# Reshaping a minibinder's interface with a barstar-domain protein

Our starting design is a 64-residue minibinder that pairs a short strand with one of its target's strands and rests its first and third helices alongside. The target is a barstar (barnase inhibitor) domain-containing protein from Enterococcaceae. Every structure and outcome here is computed, and none is measured.

Target sequence: MKNQLFRIAKSEKEVIKNDMYNRGYFVVEIDSVILKNYKILMKTMAGKFKFPHVVTNFNSLNDYMTDLDWLDNKVGYTIFINKFHEISCVSYDESIRIAESSFCGMMRWLYYWEEEITKVTGYWDEESRTFSGGLSPKRFNIYLVD

Starting binder: SSSKVSTLDTEDVKKLEEAYILAAKISAGDKSDEVINKLKEVISSIDEEEAKDFLSAAFPDIDF

Folding the sequences together gives this model.
């Protein structure tokens, strides 16, 4: 089964959110407006995901969001982004806007947890011609709420 | 079905991410033919209506 990006109506959110809770998912809910402010995004994600340290740049945010081991959740993760129609992007200066777009980062986490985590955390053994040591994929779904 | 399915799997999410980056460049003023043509190519490589729905919320001033 694959990780997915959903777009749902506001009226569907509470039913879906409660279902995710009941299945054991770690559920986070954020407002799309935080995606427009780099510092607010870092602070909000650190609080919502209970980061063990302060985060001040996207590389550190990405490192924590691709780990999450301190949460000790065995099922997976779900993010709800409220007011998605208000996401209109006016972000950082030119170089930062392209490289550190927070919505792009979230999309990258979605496919990282499905496809990349095993090969990034594992190693190829040339002698046995086998791959080993990789961590297993987890559910990481994003719900864009209108 | 398309009515329930503003839903993208990981293959299409990767393409949407690329389209989002290209659209951000256009929004920031990089309107070269190279960027615009690449964006059209990327959008056409996924479910175009779904891609446009996701992108239009973020970039309301771009005609996808």
């Amino acid at each position: 089964m694959k990780n997915q990006l959903f777009r749902i109506a506001k009226s569907e959110k509470e039913v879906i959110k409660n279902d995710m809770y009941n299945r054991g998912y770690f559920v986070v809910e954020i407002d799309s407006v935080i995606l427009k402010n780099y510092k607010i995004l870092m602070k909000t994600m650190a609080g919502k995901f209970k980061f063990p340290h302060v985060v001040t740049n996207f590389n550190s945010l990405n490192d924590y969001m691709t780990d999450l081991d301190w949460l000790d959740n065995k099922v997976g993760y779900t993010i709800f982004i409220n007011k998605f129609h208000e996401i209109s992007c006016v972000s950082y200066d030119e170089s930062i806007r392209i490289a550190e777009s927070s919505f792009c980062g979230m999309m990258r986490w979605l496919y990282y947890w499905e496809e990349e985590i095993t090969k990034v955390t594992g190693y190829w053994d040339e002698e046995s011609r086998t791959f080993s040591g990789g961590l297993s994929p987890k559910r990481f779904n994003i719900y864009l709420v209108d | 079905s398309s009515s329930k399915v503003s839903t993208l799997d990981t293959e299409d999410v990767k393409k949407l991410e690329e389209a989002y980056i290209l659209a951000a460049k256009i929004s920031a003023g990089d309107k070269s033919d190279e960027v615009i043509n690449k964006l059209k190519e990327v959008i056409s490589s996924i479910d175009e209506e779904e891609a446009k729905d996701f992108l239009s919320a973020a970039f309301p001033d771009i005609d996808f």

Residues below belong to the binder unless marked as the target's. In the strand, Ser6 and Leu8 form backbone hydrogen bonds with target Arg7 and Leu5. The first helix lays Val13, Leu16, Glu17 and Tyr20 along the target surface that includes Phe103, Met107 and Tyr111, while Lys14 forms a salt bridge with target Glu115. From the third helix, Phe54 reaches the target's strands and Ala58 hydrogen-bonds to the backbone of target Cys89.

Each mutant is compared with the parent sequence, meaning the best design so far.

## The strand and the first helix

Leu8→Arg + Tyr20→Phe is predicted to bind more weakly. Arg8 keeps no steady contact, so the backbone bond to target Leu5 disappears. Phe20 stays on target Phe103 but trades Cys104 and Met107 for Ser95, Ile98 and Ala99. The whole binder sits differently, and either change could be responsible.

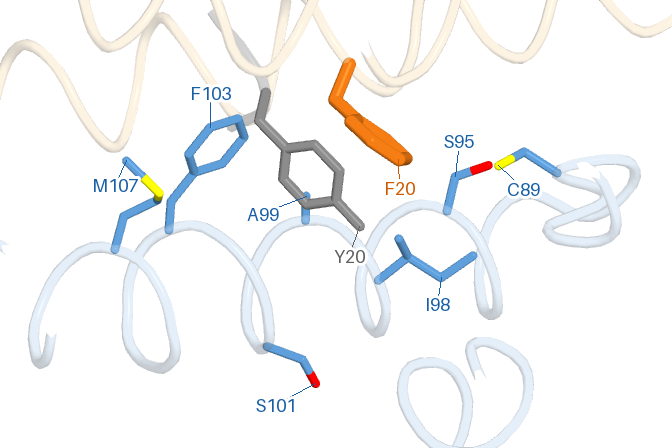
Tyr20→Phe near target Ser95, Ile98, Ala99 and Phe103, with the old side chain gray, the new one orange and target residues blue. The close-ups each come from a single predicted structure, whose polar contacts are dashed; some don't hold up in repeat predictions, and the text doesn't count them.

Leu8→Glu + Glu17→Lys brings a large predicted loss, with no reliable placement of the binder. In the parent, Glu17 lies against target Cys104 and Met107 and hydrogen-bonds to target Tyr111. Lysine there may be repelled by nearby target Arg108, while glutamate puts a charge into the paired strand.

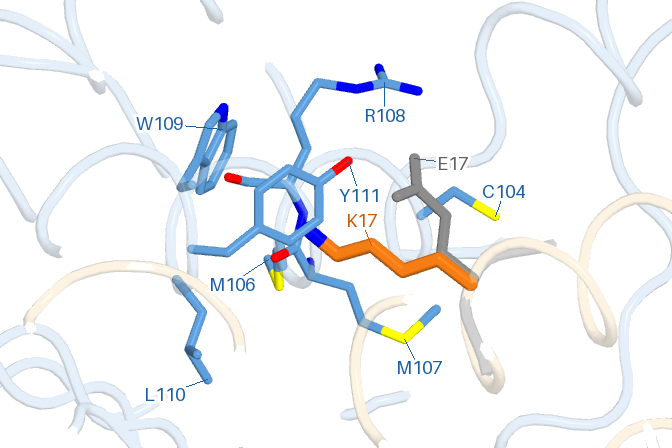
Glu17→Lys, overlaid on the parent's pose, near target Met107, Arg108 and Tyr111.

Glu17→Asp + Ser27→Glu comes out behind in the prediction. The shorter Asp17 keeps the hydrogen bond to target Tyr111 but no longer reaches target Cys104. Glu27 meets target Tyr92, where serine only grazed target Cys89. Ile21 also leaves target Cys104, and Ala58 loses its backbone bond, suggesting a looser fit overall.

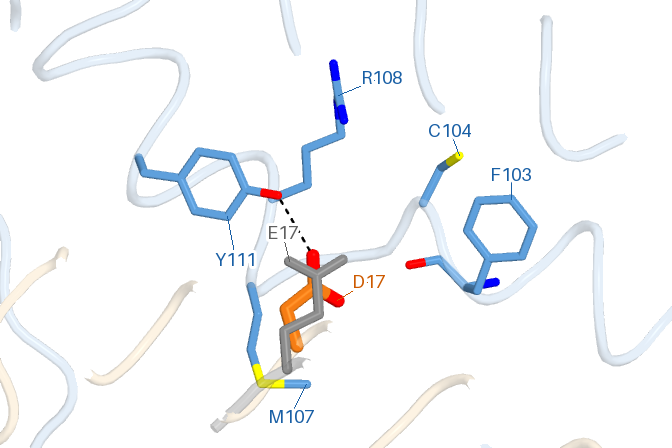
Glu17→Asp beside target Cys104, Met107 and Tyr111.

## The faces of the first and third helices

Val13→Tyr + Ala58→Leu is predicted to be severely damaging, and no dependable complex emerges. Val13 normally nestles among target Leu5, Met107 and Leu110, while Ala58 sits close enough to target Cys89 to bond with its backbone. Both replacements are bulkier, so crowding is a plausible cause.

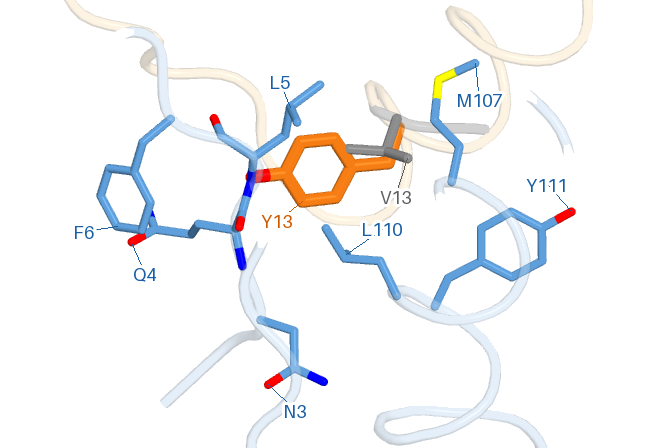
Val13→Tyr, overlaid on the parent's pose, among target Leu5, Met107 and Leu110.

For Leu16→Asp + Asp53→Ser, the predicted effect is strongly negative, and the binder's position becomes uncertain. Leu16 covers target Met107, a greasy surface where a carboxylate would be costly to bury. Asp53 bonds to target Arg7 through its backbone, which serine could also do, although the favorable charge is removed.

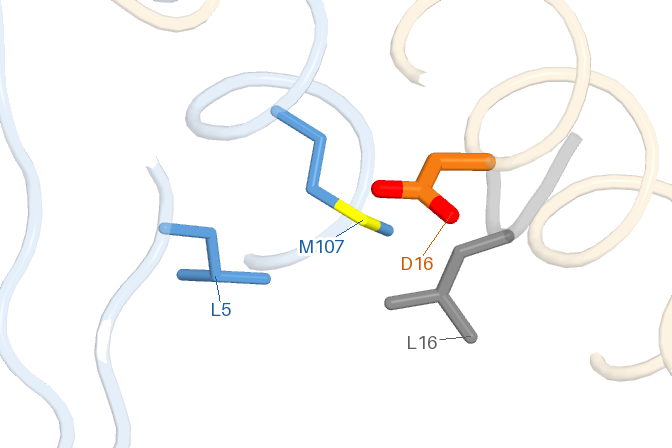
Leu16→Asp, overlaid on the parent's pose, near target Leu5 and Met107.

Ser6→Arg + Ala57→Ser is predicted to be tolerated, with essentially no change. Arg6 keeps the bond to target Arg7, which needs only backbone atoms. Ser57 merely brushes target Phe84 and its surroundings, where alanine made firmer contact, and Glu17 now meets target Arg108. The parent stays.

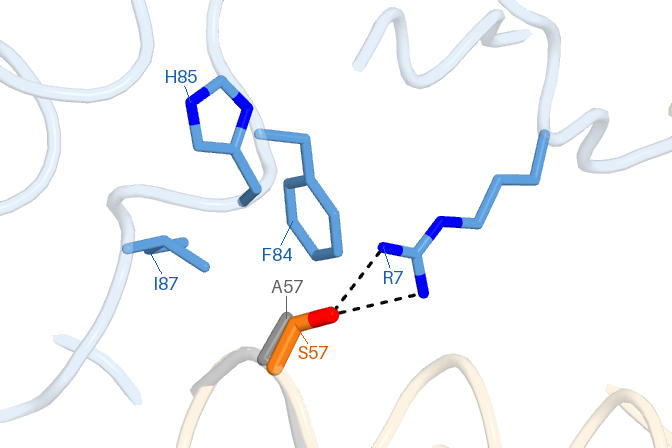
Ala57→Ser near target Arg7, Phe84, His85 and Ile87.

## The helix ends and the strand pairing

Thr10→Val + Ala28→Gly is predicted to bind more tightly. Valine has threonine's shape without the hydroxyl, so it gives up hydrogen bonds to target Glu114 and Glu115 while still resting against both, and against target Asn3 and Tyr111. Those bonds may have been worth little, since water competes for such partners. Gly28 skims target Tyr92, where alanine had no steady contact. Asp9 gains a hydrogen bond to target Gln4, and Glu17 reaches target Arg108. Both changes enter the parent sequence.

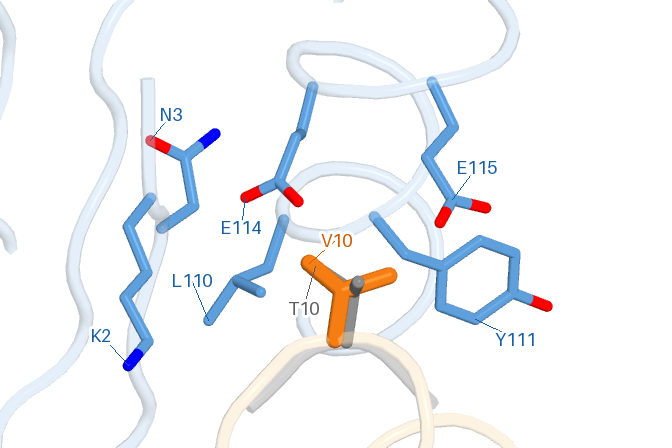
Thr10→Val among target Asn3, Tyr111, Glu114 and Glu115.

Ser6→Thr + Asp53→Ile gives a predicted loss. Both positions keep their backbone bonds to target Arg7, and Ile53 also leans against it. However, Tyr20 and Ile21 lose contact with target Glu100 and Cys104, respectively. Removing a negative charge near the arginine may matter, but the local contacts do not explain the result.

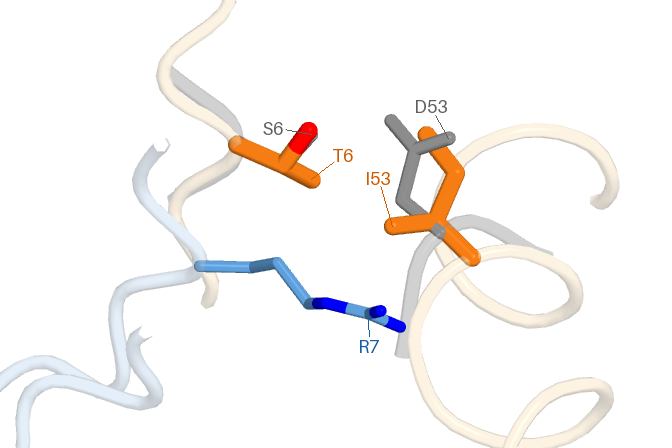
Ser6→Thr + Asp53→Ile beside target Arg7.

Thr7→Ala + Ala57→Pro comes out ahead in the prediction. Ala7 stays on target Phe6 but lets go of target Gln4. Pro57 remains against target Phe84 and adds a backbone bond with target Ser88, perhaps because its ring fixes the local backbone in a suitable shape.

The rest of the interface adjusts too. Tyr20 gains target Ile98, and Ala24 and Phe59 reach target Ser95, while Glu17, Tyr20 and Ile21 leave target Met107, Glu100 and Cys104, respectively. The pair is carried forward.

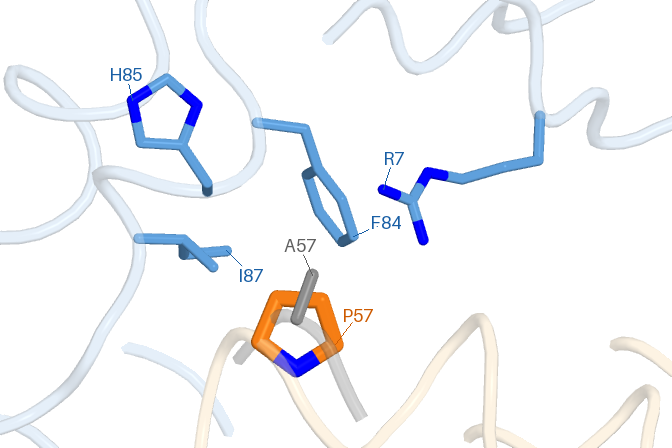
Ala57→Pro near target Phe84, His85 and Ile87.

## The surface around target Ser95 and Phe103

Ser3→Pro + Ala58→Ile is predicted to be damaging. Ser3 only grazed the target, and Pro3 makes no steady contact. Ile58 reaches into a hydrophobic patch of target Phe84, Ile87, Ile98 and Phe103, and its backbone bond moves from target Cys89 to Ser95. Tyr20 loses target Ile98 and Ala24 loses target Ser95, so the larger side chain may be displacing its neighbors.

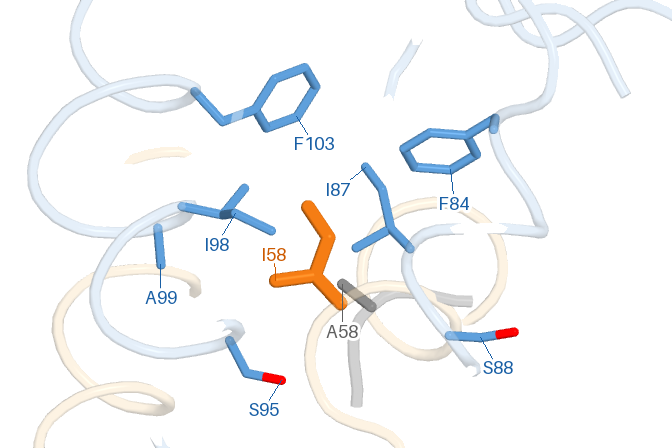
Ala58→Ile among target Phe84, Ile87, Ile98 and Phe103.

With Leu8→Phe + Ala24→Asn, the predicted effect is negative. Phe8 preserves leucine's backbone bond and packing with target Leu5. Asn24 exchanges a snug contact with target Ser95 for a hydrogen bond to target Glu100. Some packing is gained elsewhere, but Leu16, Tyr20 and Phe54 lose target Met107, Ile98 and Phe6, respectively, apparently a poor trade.

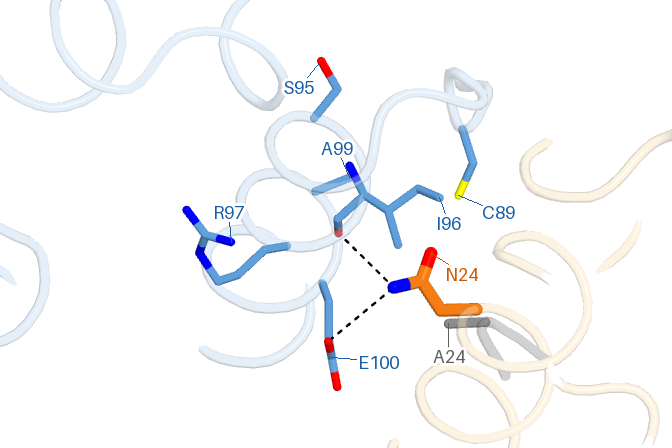
Ala24→Asn near target Ser95, Ala99 and Glu100.

Ser2→Pro + Ser27→Met yields a predicted gain. Position 2 has no steady target contact before or after. Met27 replaces serine's hydrogen bond to target Ser95 with packing across target Val90, Ser91 and Ser95, a stretch that a long, flexible side chain can drape over. Phe59 gains target Cys89, though Pro57 loses its bond to target Ser88. Methionine is the likelier contributor, but it is not tested alone. This mutant becomes the parent sequence.

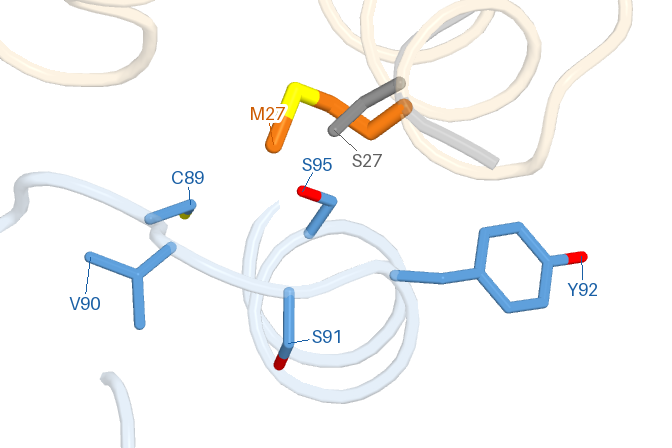
Ser27→Met beside target Val90, Ser91 and Ser95.

Tyr20→Val + Ala58→Ile comes out level in the prediction. Val20 keeps target Phe103 and Cys104 but swaps target Ile98 for Ala99. Ile58 meets target Phe84, Ile87 and Phe103 while retaining the backbone bond to target Cys89. Shrinking one side chain may make room for the other, since both reach the same phenylalanine. Val13 and Leu16 switch partners, and Asp9 loses a salt bridge to target Lys2. The parent is kept.

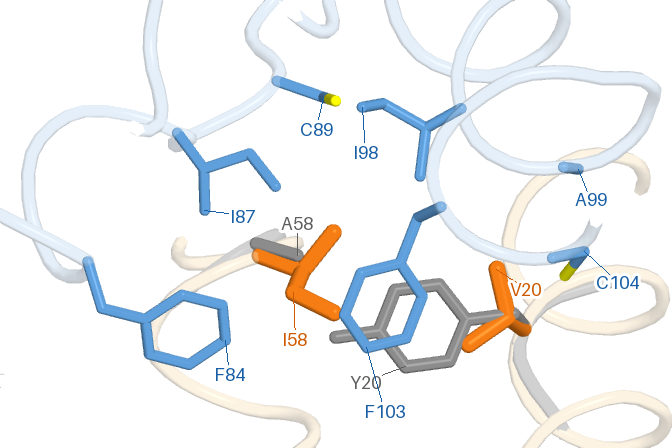
Tyr20→Val + Ala58→Ile near target Phe84, Ile87, Phe103 and Cys104.

## The N-terminal segment and the hydrophobic contacts

Val5→Ile + Ser6→Thr is predicted to be neutral. Ile5 stays on target Ile8 and exchanges target Phe6 for Glu12, while Thr6 keeps the backbone bond to target Arg7. These conservative changes leave the strand paired, and neither is adopted.

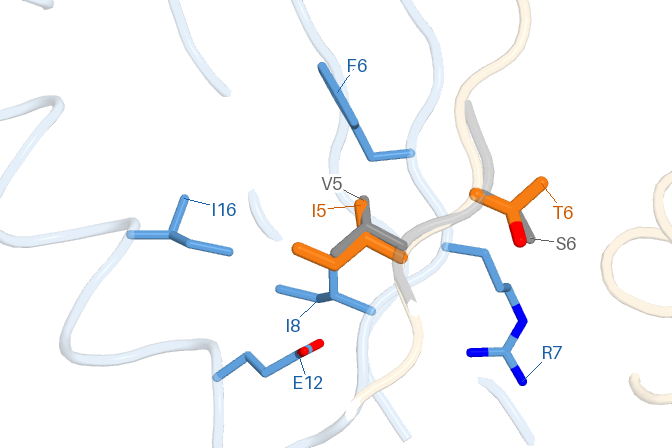
Val5→Ile + Ser6→Thr beside target Phe6, Arg7, Ile8 and Glu12.

Ser3→Pro + Ala58→Ile, now on the parent containing Pro2 and Met27, is predicted to bind much more weakly. Pro3 rests on target Glu12, which serine only brushed. Ile58 again reaches target Phe84, Ile87, Ile98 and Phe103, this time keeping the bond to target Cys89. These contacts do not account for so large a loss. Isoleucine was tolerated alongside Val20, so crowding with Tyr20 is one possibility, and the proline is another.

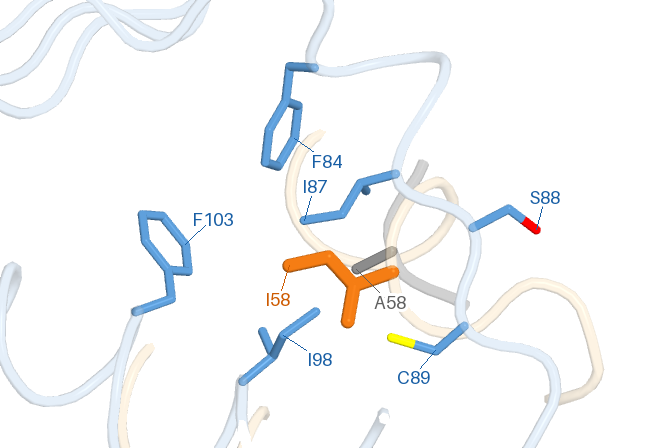
Ala58→Ile among target Phe84, Ile87, Cys89, Ile98 and Phe103.

Leu16→Asp + Phe54→Gly falls far behind in the prediction, leaving no trustworthy binding arrangement. Aspartate again replaces the leucine covering target Met107. Glycine removes the ring that spans target Leu5, Phe6, Arg7 and Leu144, and it may also destabilize the third helix.

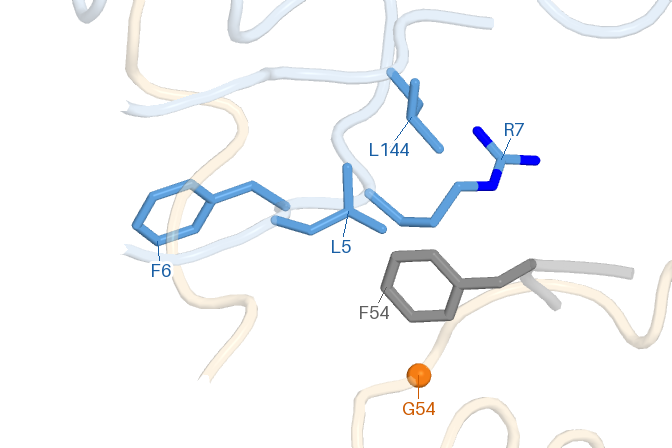
Phe54→Gly, overlaid on the parent's pose, near target Leu5, Phe6, Arg7 and Leu144.

Ser3→Lys + Phe54→Arg produces a heavy predicted loss, and the binder cannot be placed with confidence. Ser3 has only a glancing contact with target Glu12, so suspicion falls on position 54. Arginine there would bring a positive charge into a largely hydrophobic site next to target Arg7.

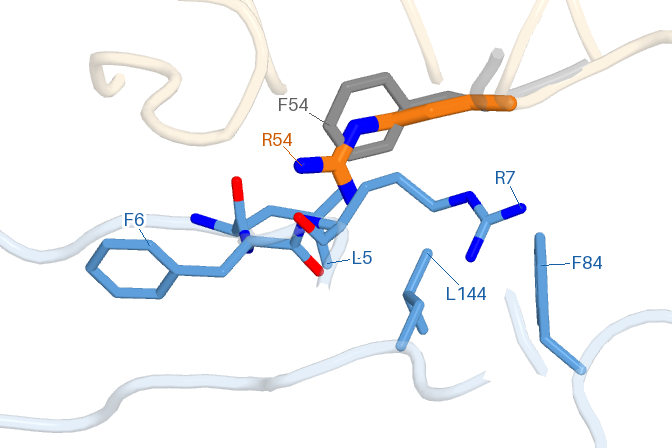
Phe54→Arg, overlaid on the parent's pose, near target Leu5, Arg7, Phe84 and Leu144.

## The interface as a whole

The best design carries Ser2→Pro + Thr7→Ala + Thr10→Val + Ser27→Met + Ala28→Gly + Ala57→Pro. It comes out far ahead of the start in the prediction, with a confidently modelled interface.

Final binder: SPSKVSALDVEDVKKLEEAYILAAKIMGGDKSDEVINKLKEVISSIDEEEAKDFLSPAFPDIDF

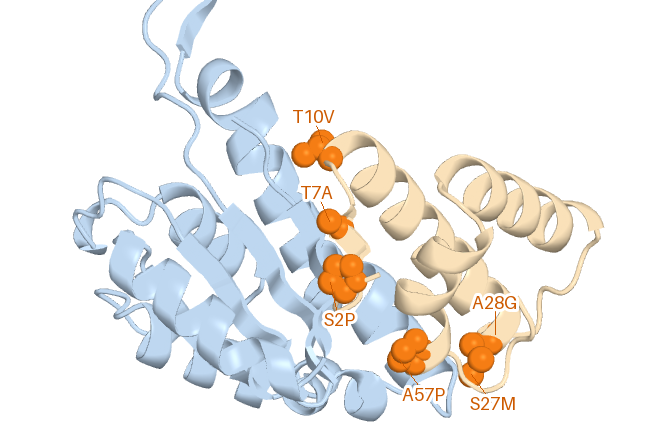
The final complex, with the target pale blue, the binder pale orange and the side chains that differ from the start shown as orange spheres.

Because the changes come in pairs, preferences at single positions are inferences. The predictions favor a strand paired with target Leu5 and Arg7, with leucine at position 8 and some freedom at position 6. They favor a hydrophobic center, with compact Val13 and Leu16 against target Met107, Tyr20 on target Ile98 and Phe103, and aromatic Phe54 over target Leu5 and Leu144.

Around that center, the favored design keeps Glu17 for target Arg108 and Tyr111, Lys14 for target Glu115, and Asp9 and Asp53 near target Lys2 and Arg7, respectively. It places nonpolar Val10, Met27 and Pro57 at the edges and keeps positions 24 and 58 small.

The predictions argue against charges at positions 8, 16 and 54, a shortened or positive side chain at 17, and a bulky ring at 13. Enlarging position 58 is also disfavored while Tyr20 remains, even when the new side chain touches more of the target.